Side-chain changes in a nanobody designed against UPF0102 protein EDD75_1061

The target is UPF0102 protein EDD75_1061, from the Terrabacteria group.

Target sequence: MPDARRRRGAEAEALAAAYLKRKGYQILARNYRCRYGEIDLIAIDQGTLVFVEVRAKSSLHFGTPQESVGYKKQQKLREVARYYLANEWRRGSPCRFDVVAVQFDRESGEMKDLEHIENAF

Starting nanobody, numbered sequentially along the chain: QVQLQESGGGLVQAGGSLRLSCVASGRISSSDVYVWFRQAPGKERKFVAAIGSSLIFYAESVKGRFTISRDNAKNTVHLQMNSLKPEDTAVYYCHSEPLYSIDDYWGKGTQVTVSS

Predicted structure:
Amino acid sequence: MPDARRRRGAEAEALAAAYLKRKGYQILARNYRCRYGEIDLIAIDQGTLVFVEVRAKSSLHFGTPQESVGYKKQQKLREVARYYLANEWRRGSPCRFDVVAVQFDRESGEMKDLEHIENAF
Amino acid sequence: QVQLQESGGGLVQAGGSLRLSCVASGRISSSDVYVWFRQAPGKERKFVAAIGSSLIFYAESVKGRFTISRDNAKNTVHLQMNSLKPEDTAVYYCHSEPLYSIDDYWGKGTQVTVSS
């Protein structure tokens, strides 16, 4: 169902936010959008800005969830991050790009796995 | 403003069962994600289980023993804990994570103690 897929994506992002908060991150923005694209979560971890891509998969595919963030997507995320640093943050902070990968069972909706990959690209 | 109140904790012997409840006061979306965390003495908080409208997650250590459920009419989330082990001893926290906001809510926790 279209609503179920969109809802699972939003629920995966909410779970990722809760997971990061448990680790002591502060969430600065969700679904930040500018003319270059969108970043799912922006957080800060002890002075480091963390730009987070959340991946939700409901089917079996070859490869790992972090491998699904291809080169073009990575470059787009870097452009959005540069825009954020220049326009919203306006200070010299170290930054990194993380992936939080969430795998669902399509039929039951049960989550099979959650992985947080720091410095994913 | 939303407040979360956990209940149902207590002392139980290994192998026993407890049912935790988390009641939300105030207005919350029925589609928000609720998460149970637990914190053993001297350790970090850990995920136990999460439930949304289409998401259910269990930590590997509790799969098959714990069941999370929700009653939207009563703004309540439950954690049925069966086959309890001493390693399940912890303060259990209820957490609400909205889908479309950075605001979130935490309960004050309820103590679960499993004696051997």
């Amino acid at each position: 169902m279209p609503d179920a897929r969109r809802r699972r994506g939003a629920e995966a992002e909410a779970l990722a936010a809760a997971y990061l908060k448990r680790k002591g991150y502060q969430i600065l923005a969700r679904n930040y959008r500018c003319r270059y694209g969108e970043i799912d979560l922006i957080a800060i971890d002890q002075g480091t800005l963390v730009f987070v891509e959340v991946r939700a998969k409901s089917s079996l595919h070859f490869g790992t969830p972090q491998e699904s963030v291809g080169y073009k997507k990575q470059q787009k995320l870097r452009e959005v991050a540069r825009y954020y640093l220049a326009n919203e943050w306006r200070r010299g902070s170290p930054c990194r790009f993380d992936v939080v990968a969430v795998q669902f069972d399509r039929e039951s909706g049960e989550m099979k796995d959650l992985e947080h990959i720091e410095n994913a690209f | 403003q939303v407040q979360l109140q956990e209940s149902g904790g207590g002392l139980v012997q290994a192998g026993g069962s407890l049912r935790l409840s988390c009641v939300a006061s105030g207005r919350i979306s029925s589609s928000d994600v609720y998460v149970w965390f637990r914190q053993a003495p001297g350790k970090e908080r850990k995920f136990v289980a999460a439930i949304g409208s289409s998401l259910i997650f269990y930590a590997e250590s509790v799969k098959g023993r714990f069941t999370i459920s929700r009653d939207n009419a009563k703004n309540t989330v439950h954690l049925q804990m069966n086959s309890l082990k001493p390693e399940d001893t912890a303060v259990y926290y209820c957490h609400s994570e909205p889908l479309y906001s950075i605001d979130d809510y935490w309960g004050k926790g309820t103590q679960v103690t499993v004696s051997s």

All structures and effects on binding described here are computed, not measured.

1. The first variant combines I56P in the binder's CDR2 loop with I102Y in CDR3. I56 forms a backbone-to-backbone hydrogen bond with target M111, while I102 lies against target A29 and R30 and has a backbone hydrogen bond to K21. The pair is predicted to impair binding severely and is dropped. No reliable binding position emerges. Proline lacks an amide hydrogen and tyrosine adds bulk, so either could be responsible.

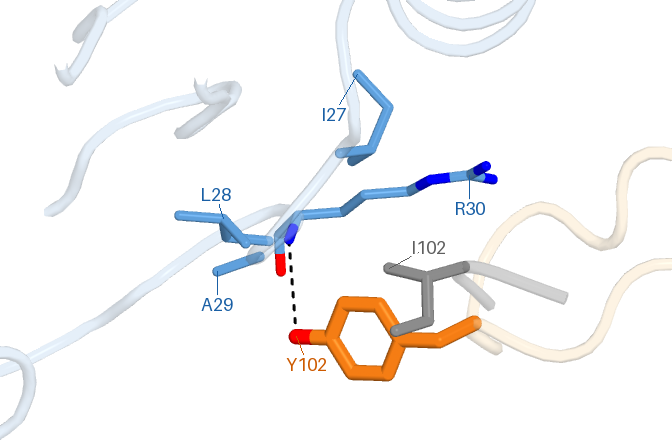
I102Y beside target I27, L28, A29 and R30, with the old side chain in gray, the new one in orange and target residues in blue. In every panel, a dashed line is a polar contact in that particular model; the description keeps to bonds found in a majority of the models.

2. E97Q and I102V are applied to the starting design. Binder E97 touches target A14 and A18 and forms salt bridges with K21 and R30, the latter also contacted by binder I102. This variant is a far poorer predicted binder and cannot be placed with confidence. Losing the charge between two basic target residues is a plausible cause, although the changes are not separated.

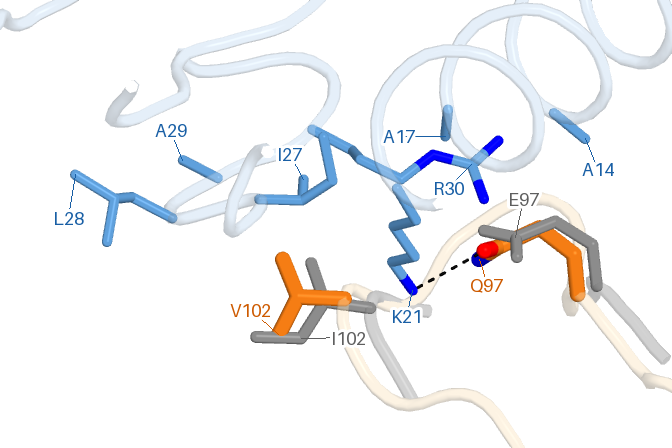
E97Q and I102V with nearby target residues, including A14, K21, A29 and R30.

3. G52D and I56F both alter CDR2, where G52 grazes target E11 and I56 bonds to the backbone of target M111. The combination is computed to be highly unfavorable. Its binding geometry is uncertain, but aspartate may crowd the site or repel target E11, and the phenylalanine may also contribute.

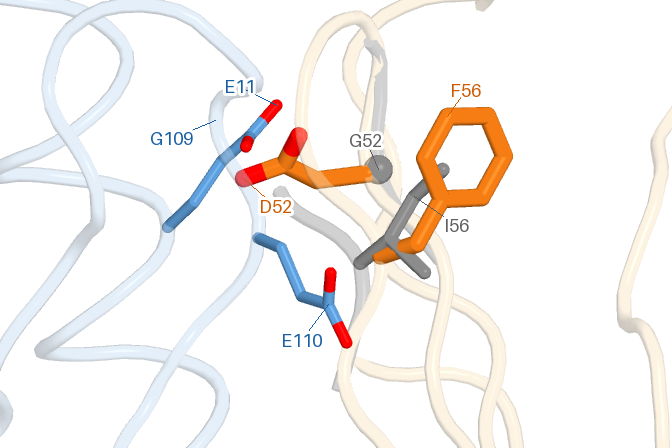
G52D and I56F laid onto the starting design's pose, near target E11, G109 and E110.

4. V33A shortens a CDR1 residue resting on target E11 and A14, and D104S replaces a CDR3 residue that forms a salt bridge with target K21. Together they are predicted to weaken binding greatly, so the starting design stands. With no dependable model of the complex, the loss cannot be assigned to either change.

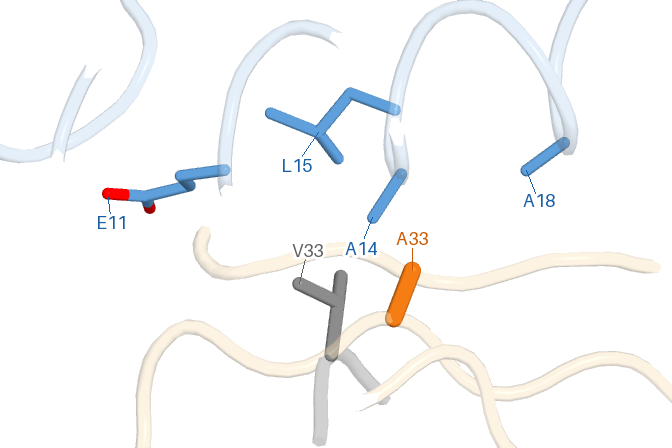
V33A facing target E11, A14, L15 and A18.

5. L99I alone changes a CDR3 leucine that contacts target A10 and E11 and makes a backbone hydrogen bond to R30. By the score, the variant is far inferior. It has no well-defined placement, which suggests that branching closer to the backbone is poorly accommodated in this particular sequence context.

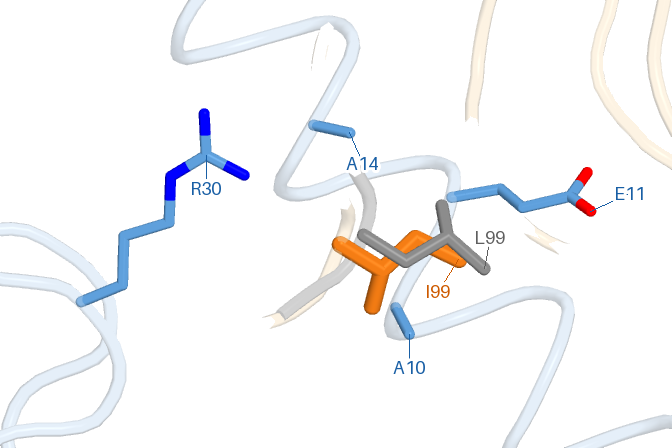
L99I among target A10, E11, A14 and R30.

6. S54E and I56L change two CDR2 residues: S54 hydrogen-bonds to target E11 through both backbone and side chain, and I56 pairs with the backbone of target M111. The changes are predicted to improve binding, and the variant becomes the best design so far. E54 keeps the backbone bond and lies along target A4, R7 and R8, while L56 preserves the backbone pairing. Binder L55 gains contact with target L15 and M111, although binder F47 loses target A18. A long acidic side chain may suit this arginine-rich stretch of helix, but neither change can be credited alone.

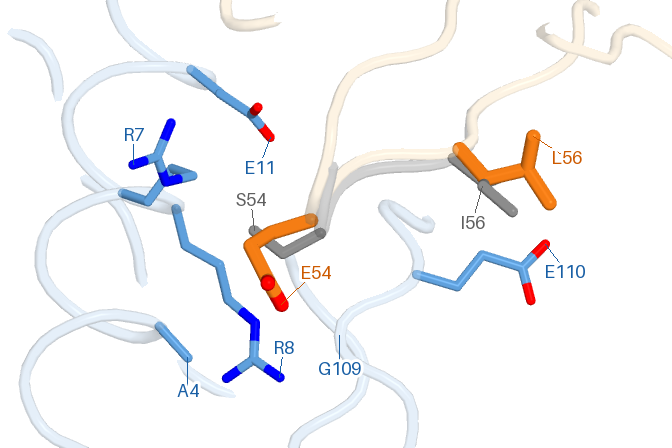
S54E and I56L with target A4, R7, R8, E11, G109 and E110.

7. On this new background, I102V trims the binder side chain resting against target A29 and R30. Predicted binding is essentially unchanged, and the change is not kept. Valine touches target I27 and A29; elsewhere, binder F57 gains target K112 and binder L56 loses its bond to target M111. This tolerance points to E97Q as the likelier problem in variant 2, though the backgrounds differ.

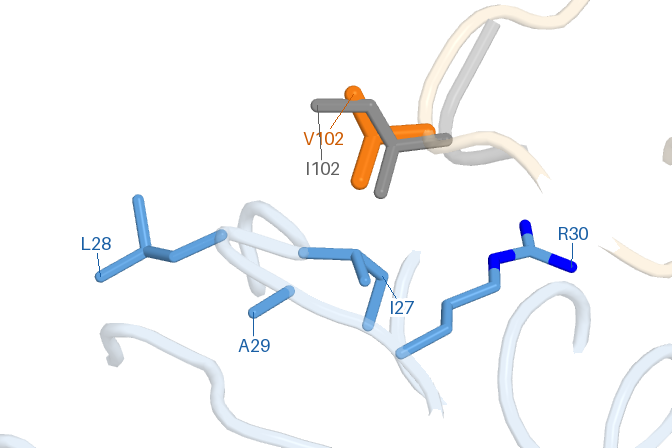
I102V beside target strand residues I27 to R30.

8. H95L replaces a CDR3 histidine in marginal contact with target A18. The result is a poorer predicted binder, and histidine stays. Leucine only brushes target A18 and R22, so the contacts do not explain the decline.

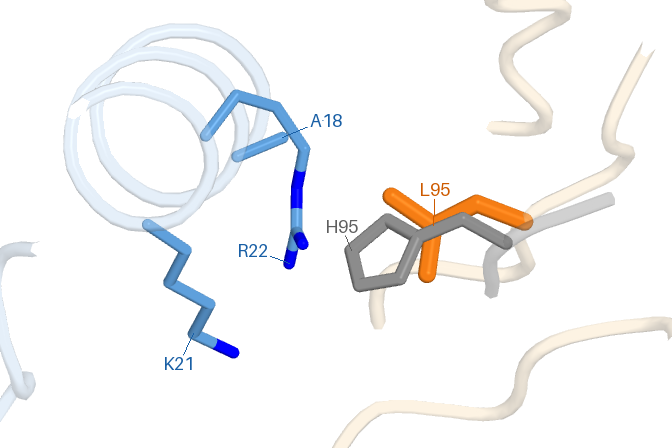
H95L near target A18, K21 and R22.

9. S31G and V33L alter CDR1, where S31 skims target R7 and E11 and V33 sits against target E11 and A14. The pair is computed to be unfavorable and is set aside. G31 makes a backbone hydrogen bond to target R7, L33 shifts to target A14 and L15, and binder L55 loses target M111. The larger leucine may disturb neighboring packing, or glycine may loosen the loop.

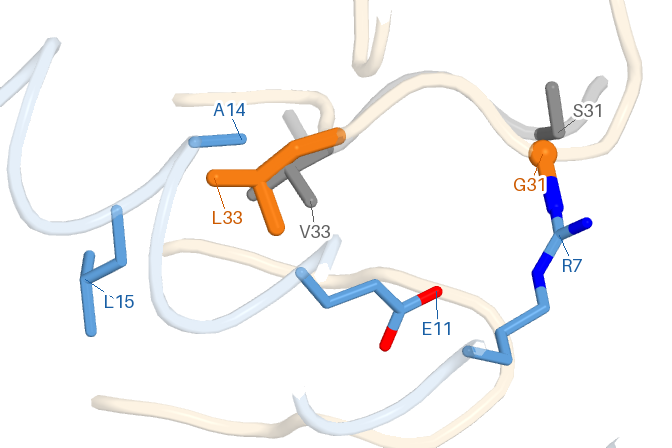
S31G and V33L along target R7, E11, A14 and L15.

10. G52Y is paired with D104Q. Binder G52 makes only slight contact with target E11, whereas D104 forms a salt bridge with target K21. The changes are predicted to impair binding greatly, and no trustworthy complex is obtained. As in variant 3, a side chain at binder position 52 may lack room, although the second change clouds the inference.

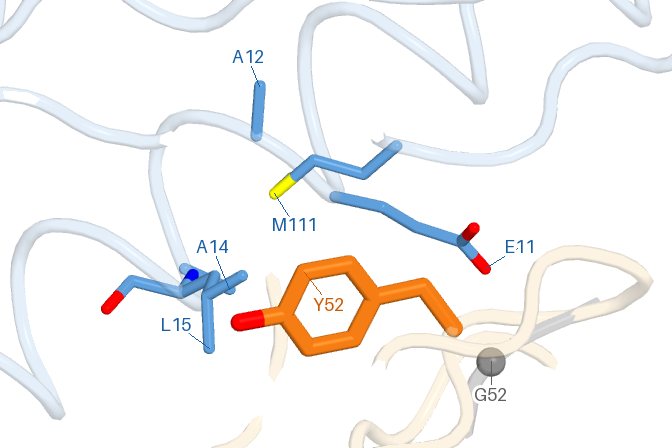
G52Y superimposed on the earlier design's pose, with target E11, A12, A14, L15 and M111.

11. S53N changes a CDR2 serine whose backbone and side chain both hydrogen-bond to target E11. The computed effect is about neutral, and serine is retained. Asparagine keeps the backbone bond, gives up the other and touches target R7, so the gain and loss may offset each other.

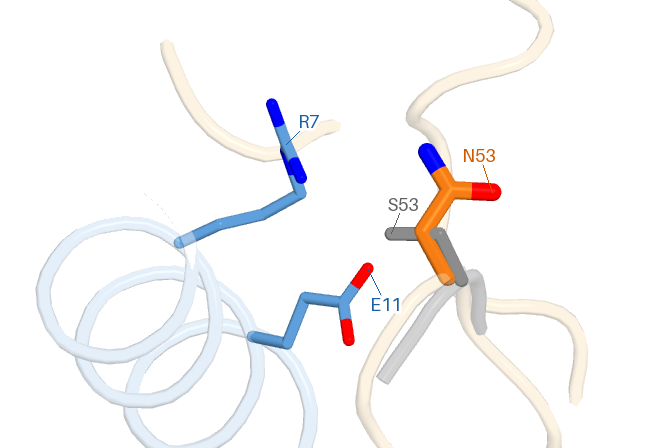
S53N next to target R7 and E11.

12. L56Y and F57L alter adjacent binder residues: L56 bonds to the backbone of target M111, and F57 rests on target M111 and D113. The variant is far inferior by the score to the best design so far. Its position on the target is unresolved; removing the ring at 57 could cost packing, and adding one at 56 could cause crowding.

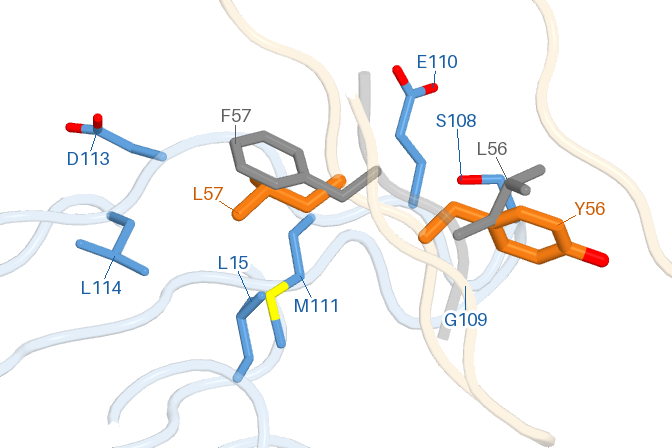
L56Y and F57L with target residues including L15, M111, D113 and L114.

13. L99I is now combined with D104G. Binder L99 contacts target A10 and E11 and bonds to R30, while D104 pairs with the charge of target K21. The changes are predicted to strengthen binding, and both are carried forward. I99 keeps the leucine's contacts and adds target R7 and A14, whereas G104 scarcely reaches target K21. Binder V35 and A50 gain target L15, and binder F57 gains target K112. Glycine may let CDR3 settle differently around the isoleucine, but the contrast with variant 5 could also reflect S54E and I56L.

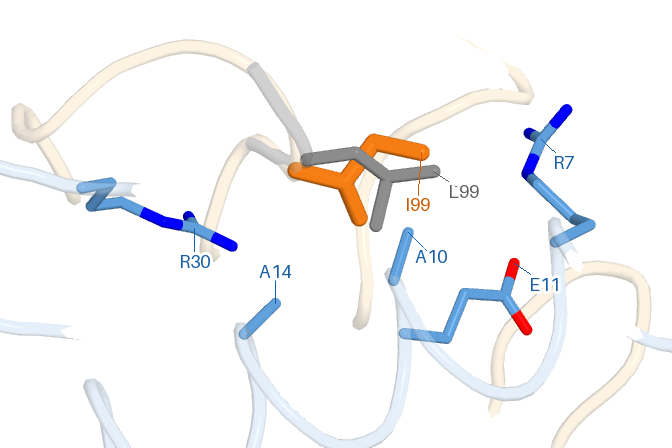
L99I among target R7, A10, E11, A14 and R30.

14. P98S replaces a CDR3 proline that makes a backbone hydrogen bond to target R30. The change is computed to be favorable and joins the best design so far. Serine keeps that bond, and binder D32 gains a salt bridge with target R7. Binder F47 and I99 lose contact with target L15 and A14, respectively, and binder S53 loses its side-chain bond to target E11. The benefit therefore seems indirect, perhaps arising from a less constrained loop.

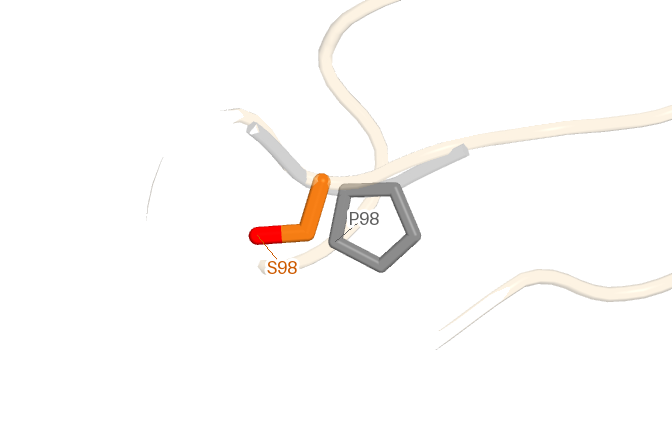
P98S, with no target residue close enough to be drawn.

15. S53N is next paired with S98T. Binder S53 touches target R7 and has a backbone bond to E11, and binder S98 has one to target R30. This is a much poorer predicted binder, so both serines stay. The two backbone bonds persist, binder E54 gains a salt bridge with target R7, and binder L56 bonds to target G109. However, binder D32 loses its salt bridge with target R7, and binder V35 and F37 lose target L15 and A18, respectively. Looser packing along the helix may outweigh the gains. Since S53N was neutral earlier, suspicion falls on threonine or the combination.

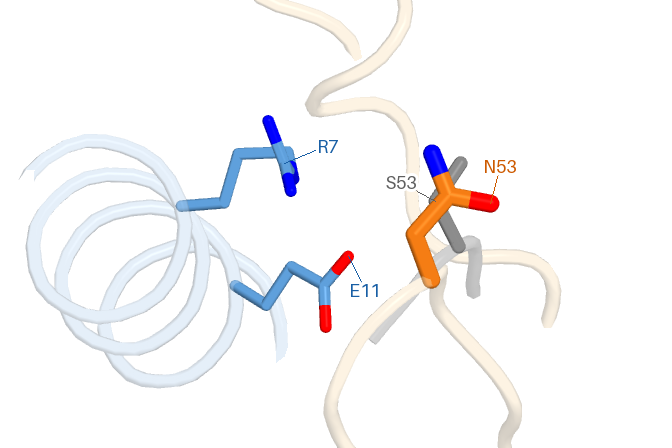
S53N with target R7 and E11.

16. G52H alone replaces the CDR2 glycine that lightly touches target E11. It is predicted to weaken binding sharply, leaves no reliable docking geometry and is discarded. This isolated change supports the inference from variants 3 and 10 that the position needs glycine's small size or backbone freedom.

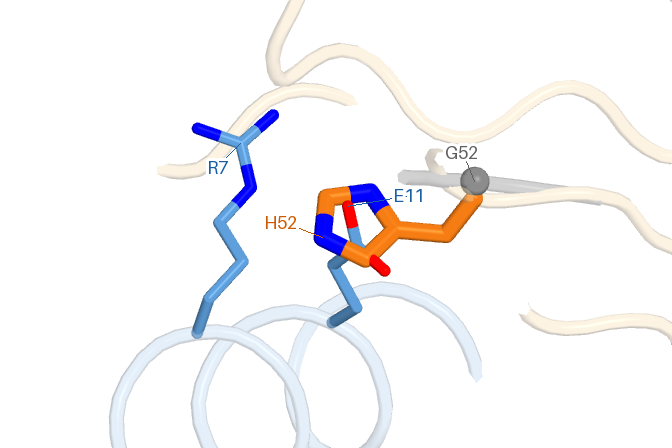
G52H laid onto the earlier design's pose, near target R7 and E11.

The best design overall is variant 14, which carries S54E, I56L, P98S, L99I and D104G. It is a far better predicted binder than the starting nanobody, and its interface is modelled with confidence.

Final sequence: QVQLQESGGGLVQAGGSLRLSCVASGRISSSDVYVWFRQAPGKERKFVAAIGSELLFYAESVKGRFTISRDNAKNTVHLQMNSLKPEDTAVYYCHSESIYSIDGYWGKGTQVTVSS

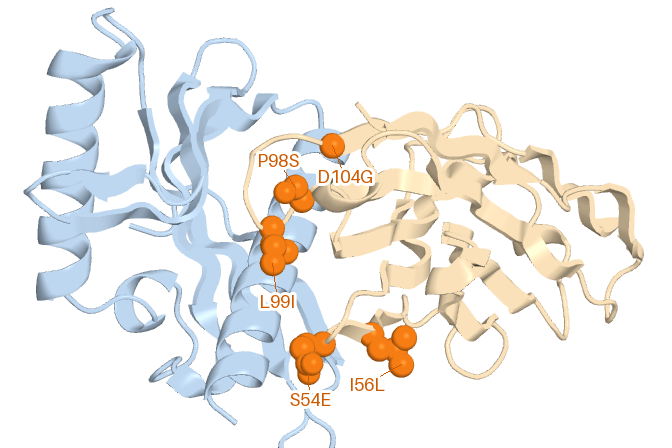
The final complex, with the target in pale blue, the binder in pale orange and side chains that differ from the start as orange spheres.

The predictions favor a binder that covers the target's helical surface from A4 to R22. Small nonpolar side chains at binder V33, V35 and A50 meet the region of target A14 and L15, and binder I99 lies against target A10 and E11. The framework aromatics F37 and F47 cover target A18, Y19 and R22. On the flanks, hydrophobic binder L55 and F57 engage the region around target M111, and an aliphatic residue at binder position 102, isoleucine or valine, meets the strand containing target I27 and A29.

The models also favor acidic residues opposite the target's basic ones: binder D32 and E54 near target R7 and R8, and binder E97 at target K21. Not every salt bridge is needed, since the final design does without that of binder D104. Backbone hydrogen bonds tie binder residues 53 to 55 to target E11, and residues 98 and 99 to target R30, with serine preferred at 98.

The predictions argue against replacing binder G52 or putting leucine at 95. More tentatively, because the changes came in pairs, they disfavor neutralizing E97, resizing V33, removing the ring of F57, threonine at 98, and proline or an aromatic residue at 56. Isoleucine at 99 is favored only alongside other changes, so it should be judged in the context of the surrounding loops.